Designing a nanobody against the aspartate carbamoyltransferase regulatory chain

Target, the aspartate carbamoyltransferase regulatory chain: MKQLKVDAIKDGTVIDHIPAGKAMKVLNILKLKDSDVVMVGVNLASRKFAKKDLIKIENRELSGDEVDRIALIAPDANISIIRNFEVVKKSEVNIPEKLSAIIVCQNHKCITNTEPVTTCFYVEARNPIMVRCHYCEKSFGADEIKIAGIPVLAVN

Starting nanobody, numbered sequentially like the target: QVQLQESGGGLVQPGGSLRLSCAASGDTFGITLTGWYRQAPGHQRELVAVKIGESLRLYTESVKGRFTISRDNARKMVYLQMNSLKPEDTAVYYCNAFALMKGPRYSYFAEYWGQGTQVTVSS

Predicted starting complex, target first:
Amino acid sequence: MKQLKVDAIKDGTVIDHIPAGKAMKVLNILKLKDSDVVMVGVNLASRKFAKKDLIKIENRELSGDEVDRIALIAPDANISIIRNFEVVKKSEVNIPEKLSAIIVCQNHKCITNTEPVTTCFYVEARNPIMVRCHYCEKSFGADEIKIAGIPVLAVN
Amino acid sequence: QVQLQESGGGLVQPGGSLRLSCAASGDTFGITLTGWYRQAPGHQRELVAVKIGESLRLYTESVKGRFTISRDNARKMVYLQMNSLKPEDTAVYYCNAFALMKGPRYSYFAEYWGQGTQVTVSS
């Protein structure tokens, strides 16, 4: 049983290749509690590449929605699932073309802000990221995107 | 809205200490996490410390045991106590916070940054 030097993690998740300056944004999405065991760090790069941030979380695997939110913030991130001190899965995140219930529309007149309508955004561009609201048809860039505090779903 | 202002930077000798302060103003009730980044000339912004909730505190490896993040809710202050300072700690230090803001129908997370305070650890 040979541990990678990043871990004493028996079970959990490693989020790697987070762009510099974005680690706190990822931590905010994870909605961590005082009882969580979390480590943060800078993943050293070669002299030709910028350093990236990383987060390790014990006893936590991410939902598809959490991965989608991370992909929106850190589109080049890798997610490694650790079980019994072993990396059992490592995958790159992918921004889906359609983002449901994840982004709040900043147009206060948008129907999603006045009625119980699930938000829906389409990715128009990736570098830099641009998203377009399905309902009001306004577009928002990376610095304008507001991630919902709870999923923005239609109410029964 | 939240505004953040750092203070407490300055010139210090290796092995010395500084306490950085971050004053938060505006609608600070919704702050969910606070933290500190630093950026040296020619380098990318680097995470230093994060405080989440009441007791969860995270530090990058290079500052563990030397730096302590804390928060005084009554004074609306976030602090970074920096001990055993080294020349490689020289950087501009930025306060960062996330707050849960209330929109017309839904809540959302908003990010705020301070303007930065210079820390210089001589020779």

Every structure and binding outcome described here is a computational prediction, not a measurement.

1. Problem: With the starting nanobody as the reference, what does L33→R in its CDR1 do? Solution: The design comes out far behind in the prediction, with no reliable pose. L33 rests against target M24 and N28, a spot that probably suits a compact hydrophobic side chain better than a long, charged one.

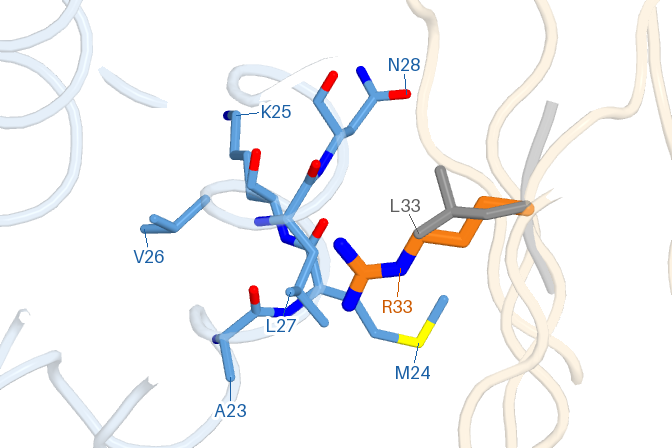
L33→R overlaid on the reference pose near target M24 and N28, with the old side chain gray, the new one orange and target residues blue. Only one of the repeated predictions is pictured each time, with dashes for its possible hydrogen bonds; the discussion ignores those that don't recur across predictions.

2. Problem: How do L56→R in CDR2 and F98→W in CDR3 fare together? Solution: This design is predicted to bind much more weakly. F98 lies against target M24, K25 and N28, whereas W98 keeps only K25, and R56 finds no lasting partner. The pose moves, and framework Y37 loses its packing on target G21. Tryptophan may be too bulky, but neither mutation is tested alone.

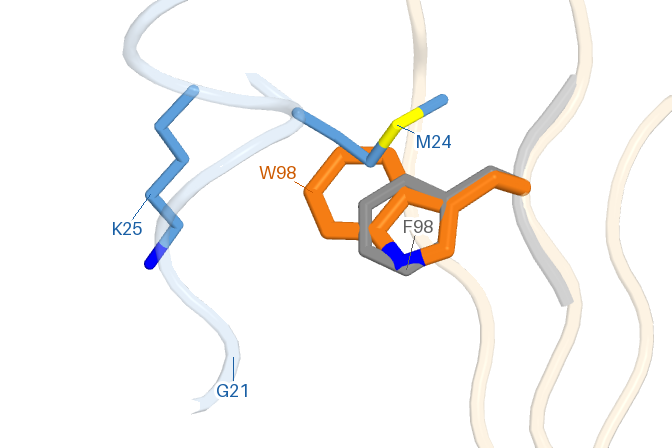
F98→W near target G21, M24 and K25, with the old binder overlaid on the new pose.

3. Problem: What follows from S55→I in CDR2 with Y108→M in CDR3? Solution: The pair is expected to reduce affinity sharply. Isoleucine merely packs against target D34, where serine formed hydrogen bonds, and position 108 trades target K146 for V104. Binder Y37 also loses its hydrogen bonds to the target backbone at G21 and M24, so the effects reach beyond the mutated sites.

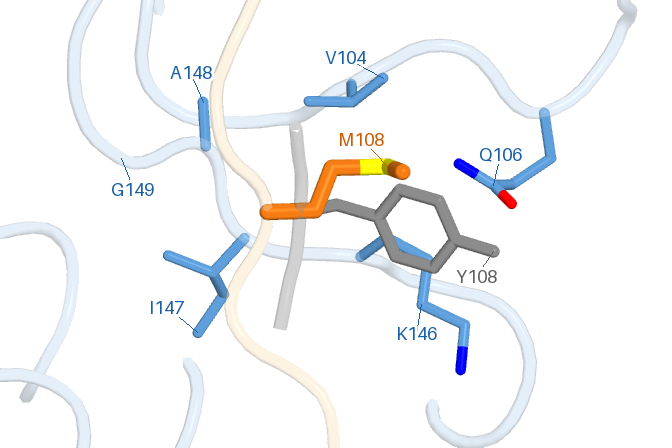
Y108→M near target V104 and K146.

4. Problem: What happens when G35→W in CDR1 joins Y108→K? Solution: The design is expected to be a far weaker binder, and no dependable pose emerges. G35 only grazes target M24, but tryptophan may not fit there. Lysine could also be repelled by target K146, which Y108 lies against.

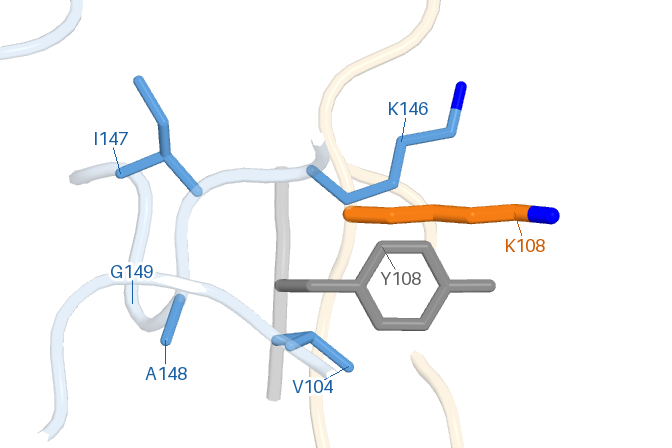
Y108→K near target V104 and K146.

5. Problem: How does I52→V in CDR2 do alongside Y108→N? Solution: It comes out behind in the prediction. The smaller V52 still meets target L32, but N108 gives up target K146 and only brushes nearby residues. Binder F109 also loses its backbone hydrogen bond to target I147. Losing the tyrosine ring is a plausible cause, though the valine may contribute.

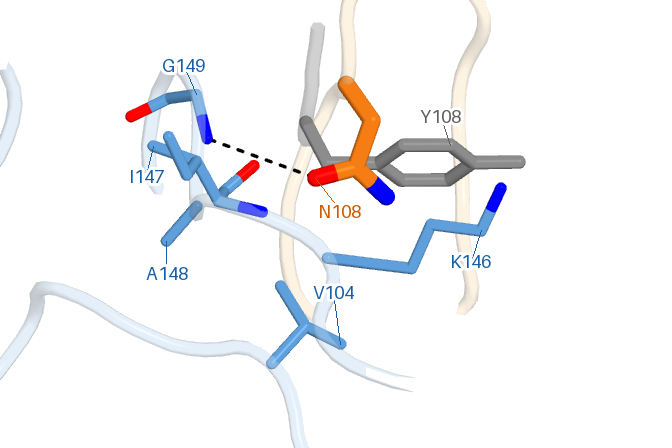
Y108→N near target V104, K146 and I147.

6. Problem: What if L56→R is paired with Y106→F in CDR3? Solution: The design is predicted to bind more weakly. Where leucine made only light contact, R56 hydrogen-bonds to the target backbone at K33, D34 and D36. F106 keeps target V104 and adds P151. However, binder I52 leaves target L32, and S55 loses its backbone bond to target D34, so the new contacts may come at their neighbours' expense.

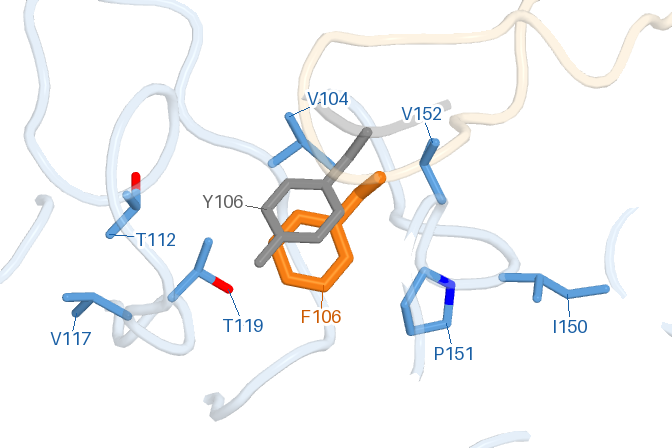
Y106→F near target V104 and P151.

7. Problem: What is the effect of L58→Y in CDR2 with R105→S in CDR3? Solution: A large drop in affinity is expected, and the pose is uncertain. L58 sits on the hydrophobic target residues L27, V38 and V40, while R105 runs along target N113, E115 and P116 and bonds to the E115 backbone. Tyrosine may crowd the first site, and serine may fall short of the second.

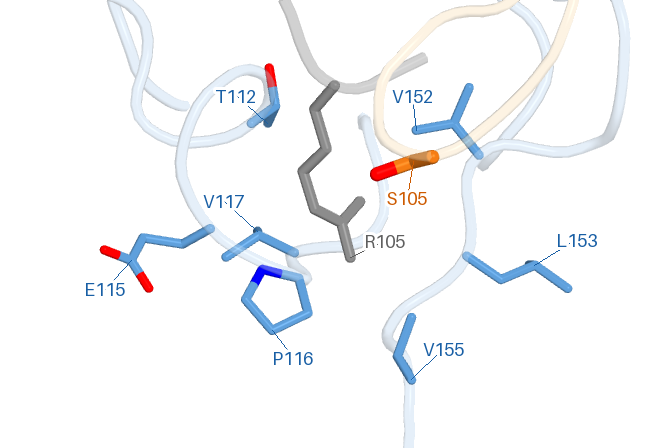
R105→S overlaid on the reference pose near target E115 and P116.

8. Problem: How does S107→W in CDR3 fare alone? Solution: It falls far behind in the prediction, without a trustworthy pose. S107 pairs backbone to backbone with target G149, and such a close approach probably leaves little room for a large ring.

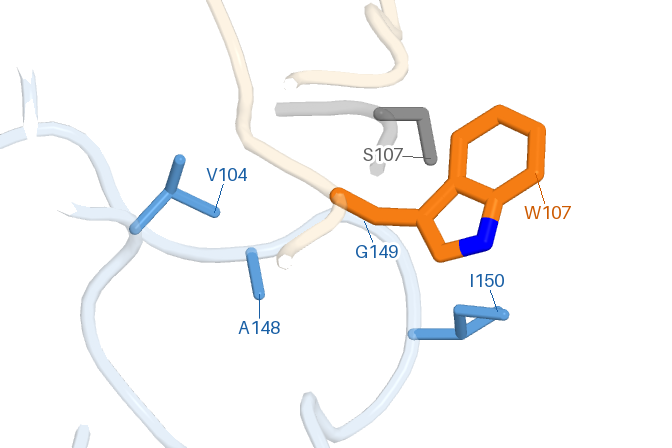
S107→W overlaid on the reference pose near target G149.

9. Problem: What about E111→Y, later in CDR3? Solution: Much weaker binding is predicted, and the nanobody finds no convincing placement. E111 only skims target K25, so direct contacts explain little, although its negative charge may favor that lysine.

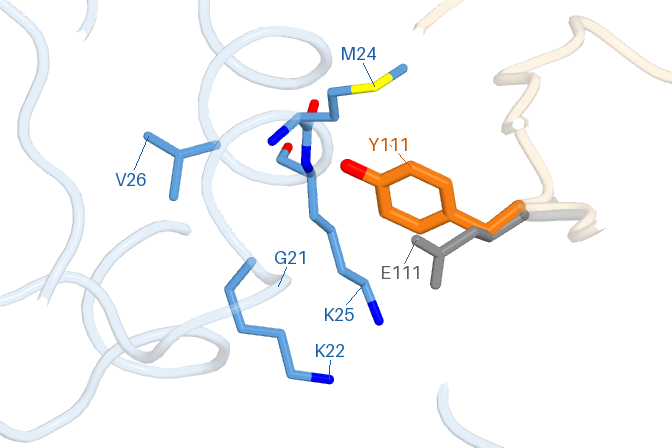
E111→Y overlaid on the reference pose near target K25.

10. Problem: What does F109→D in CDR3 do? Solution: The mutation is expected to enhance affinity, and this design becomes the reference. Phenylalanine packs on target N28, A148 and G149, whereas aspartate hydrogen-bonds to N28 and forms a salt bridge with target K31. Binder E111 gains a salt bridge to target K25, although T32 loses its bond to target N28. The added charge pairing may account for the gain.

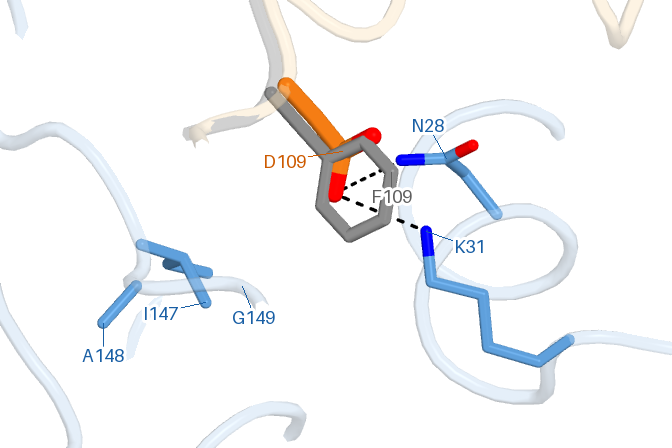
F109→D near target N28 and K31.

11. Problem: With D109 in place, how does S55→K compare? Solution: It comes out about level in the prediction, so the reference stays. K55 keeps the backbone bond to target D34 and packs against that residue, and binder L56 gains target L32. Framework Q44 loses target A20 and K51, which may offset those gains.

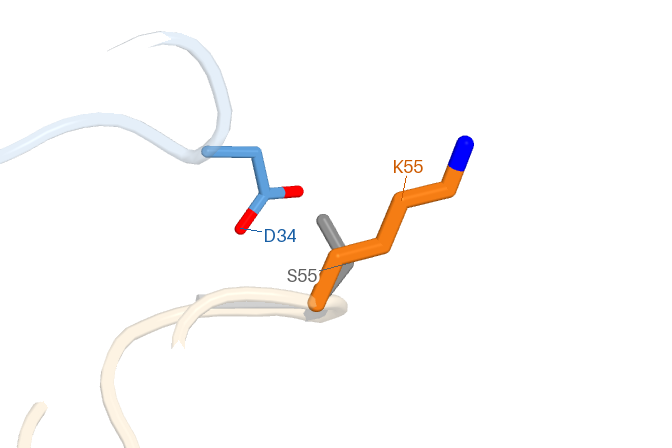
S55→K beside target D34.

12. Problem: What comes of combining G35→R with S107→T? Solution: The design is expected to be a much weaker binder. T107 preserves serine's bonds to target G149 and I150 and adds packing on V152. R35 presses on target M24, which glycine hardly reached, while binder L33 loses M24 and Y37 loses target G21. Crowding by arginine seems likely, though the mutations are not separated.

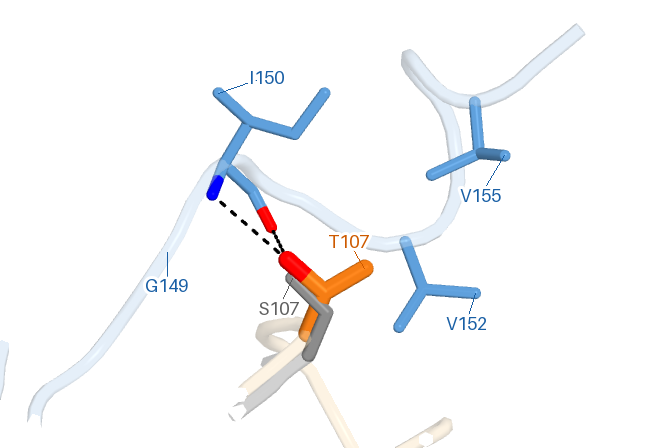
S107→T near target G149, I150 and V152.

13. Problem: How does L33→I compare with the reference? Solution: Predicted affinity is essentially unchanged, and the mutation is not kept. Isoleucine covers target M24, L27 and N28 just as leucine does here, consistent with a site that accepts hydrophobic side chains of this size.

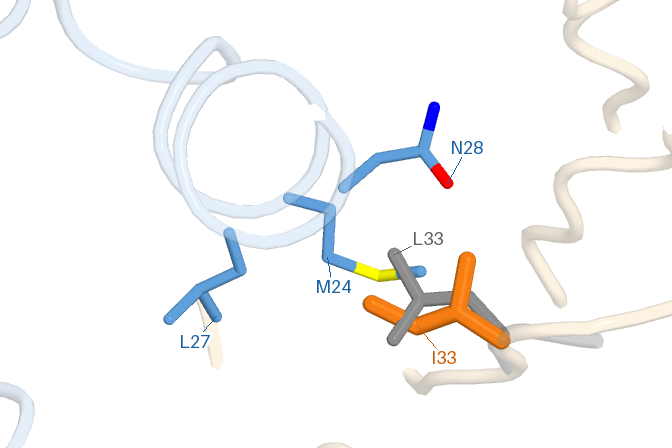
L33→I near target M24, L27 and N28.

14. Problem: What happens when S55→K is combined with F98→I? Solution: This design is predicted to bind more tightly and becomes the reference, carrying both mutations. I98 touches target M24, K25 and N28, as phenylalanine did. K55 again adds packing on target D34, and binder L56 gains target L32. Since S55→K alone made little difference, the gain probably needs the smaller I98, alone or together with K55, but the contacts do not show why.

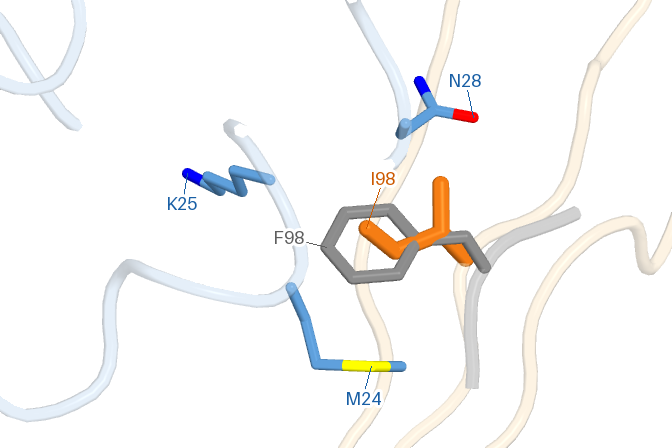
F98→I near target M24, K25 and N28.

15. Problem: What does E54→D in CDR2 change? Solution: The design is expected to bind about as well as the reference, which stays. Both residues hydrogen-bond to target D34 through the backbone, which may explain the tolerance. Aspartate brings its negative charge close to D34, at no evident cost.

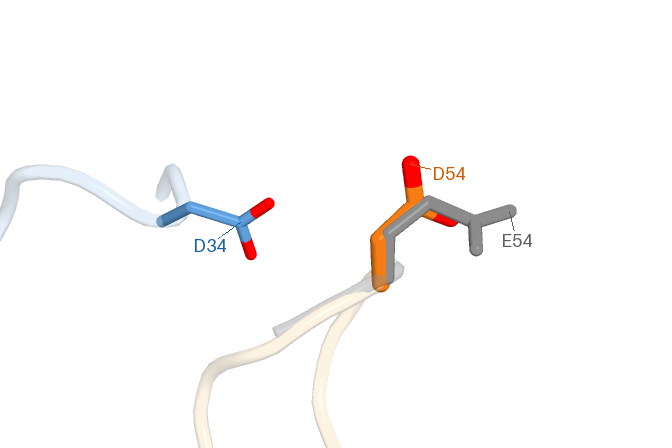
E54→D beside target D34.

16. Problem: How does D109→W fare? Solution: It draws roughly even in the prediction and is not adopted. Tryptophan replaces the hydrogen bond to target N28 with packing on N28, I147 and G149, and keeps the reference's backbone bond to I147. A negative charge therefore seems optional here, with broad packing able to stand in for it.

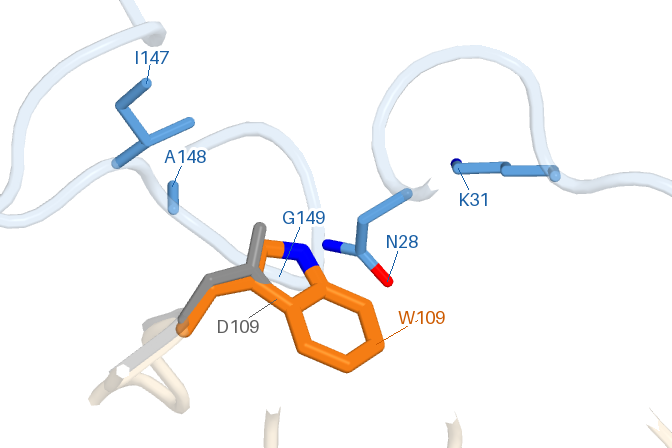
D109→W near target N28, I147 and G149.

The best design overall is design 14, which carries S55→K, F98→I and F109→D. It has a confidently modelled interface and is expected to be a stronger binder than the starting nanobody.

Its sequence: QVQLQESGGGLVQPGGSLRLSCAASGDTFGITLTGWYRQAPGHQRELVAVKIGEKLRLYTESVKGRFTISRDNARKMVYLQMNSLKPEDTAVYYCNAIALMKGPRYSYDAEYWGQGTQVTVSS

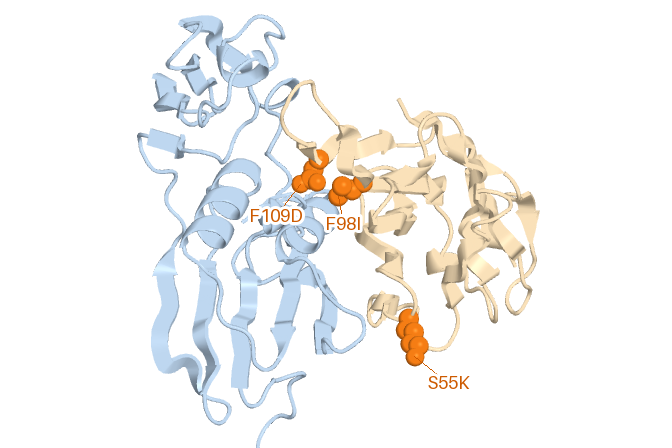
The final complex, with the target pale blue, the binder pale orange and the side chains that differ from the start as orange spheres.

The predictions favor a binder that covers the target helix around M24, L27 and N28 with medium-sized hydrophobic side chains: leucine or isoleucine at 33, V50, and isoleucine at 98. Framework Y37 bonds to the backbone of this region, and several of the poorest designs disturb it. In CDR2, I52 and L58 cover target L32, V38 and V40, while backbone bonds hold target D34 with serine or lysine at 55.

In CDR3, the predictions favor a small S107 against target G149, an acidic E111 facing target K25, and aspartate or tryptophan at 109 beside target N28. R105 and Y108 also appear worth keeping, though they are only changed in pairs.

The clearest mutations to avoid are arginine at 33, tryptophan at 107 and tyrosine at 111. Large side chains at 35, arginine at 56, tyrosine at 58 and tryptophan at 98 are also suspect, but each appears only alongside another mutation in designs predicted to bind more weakly.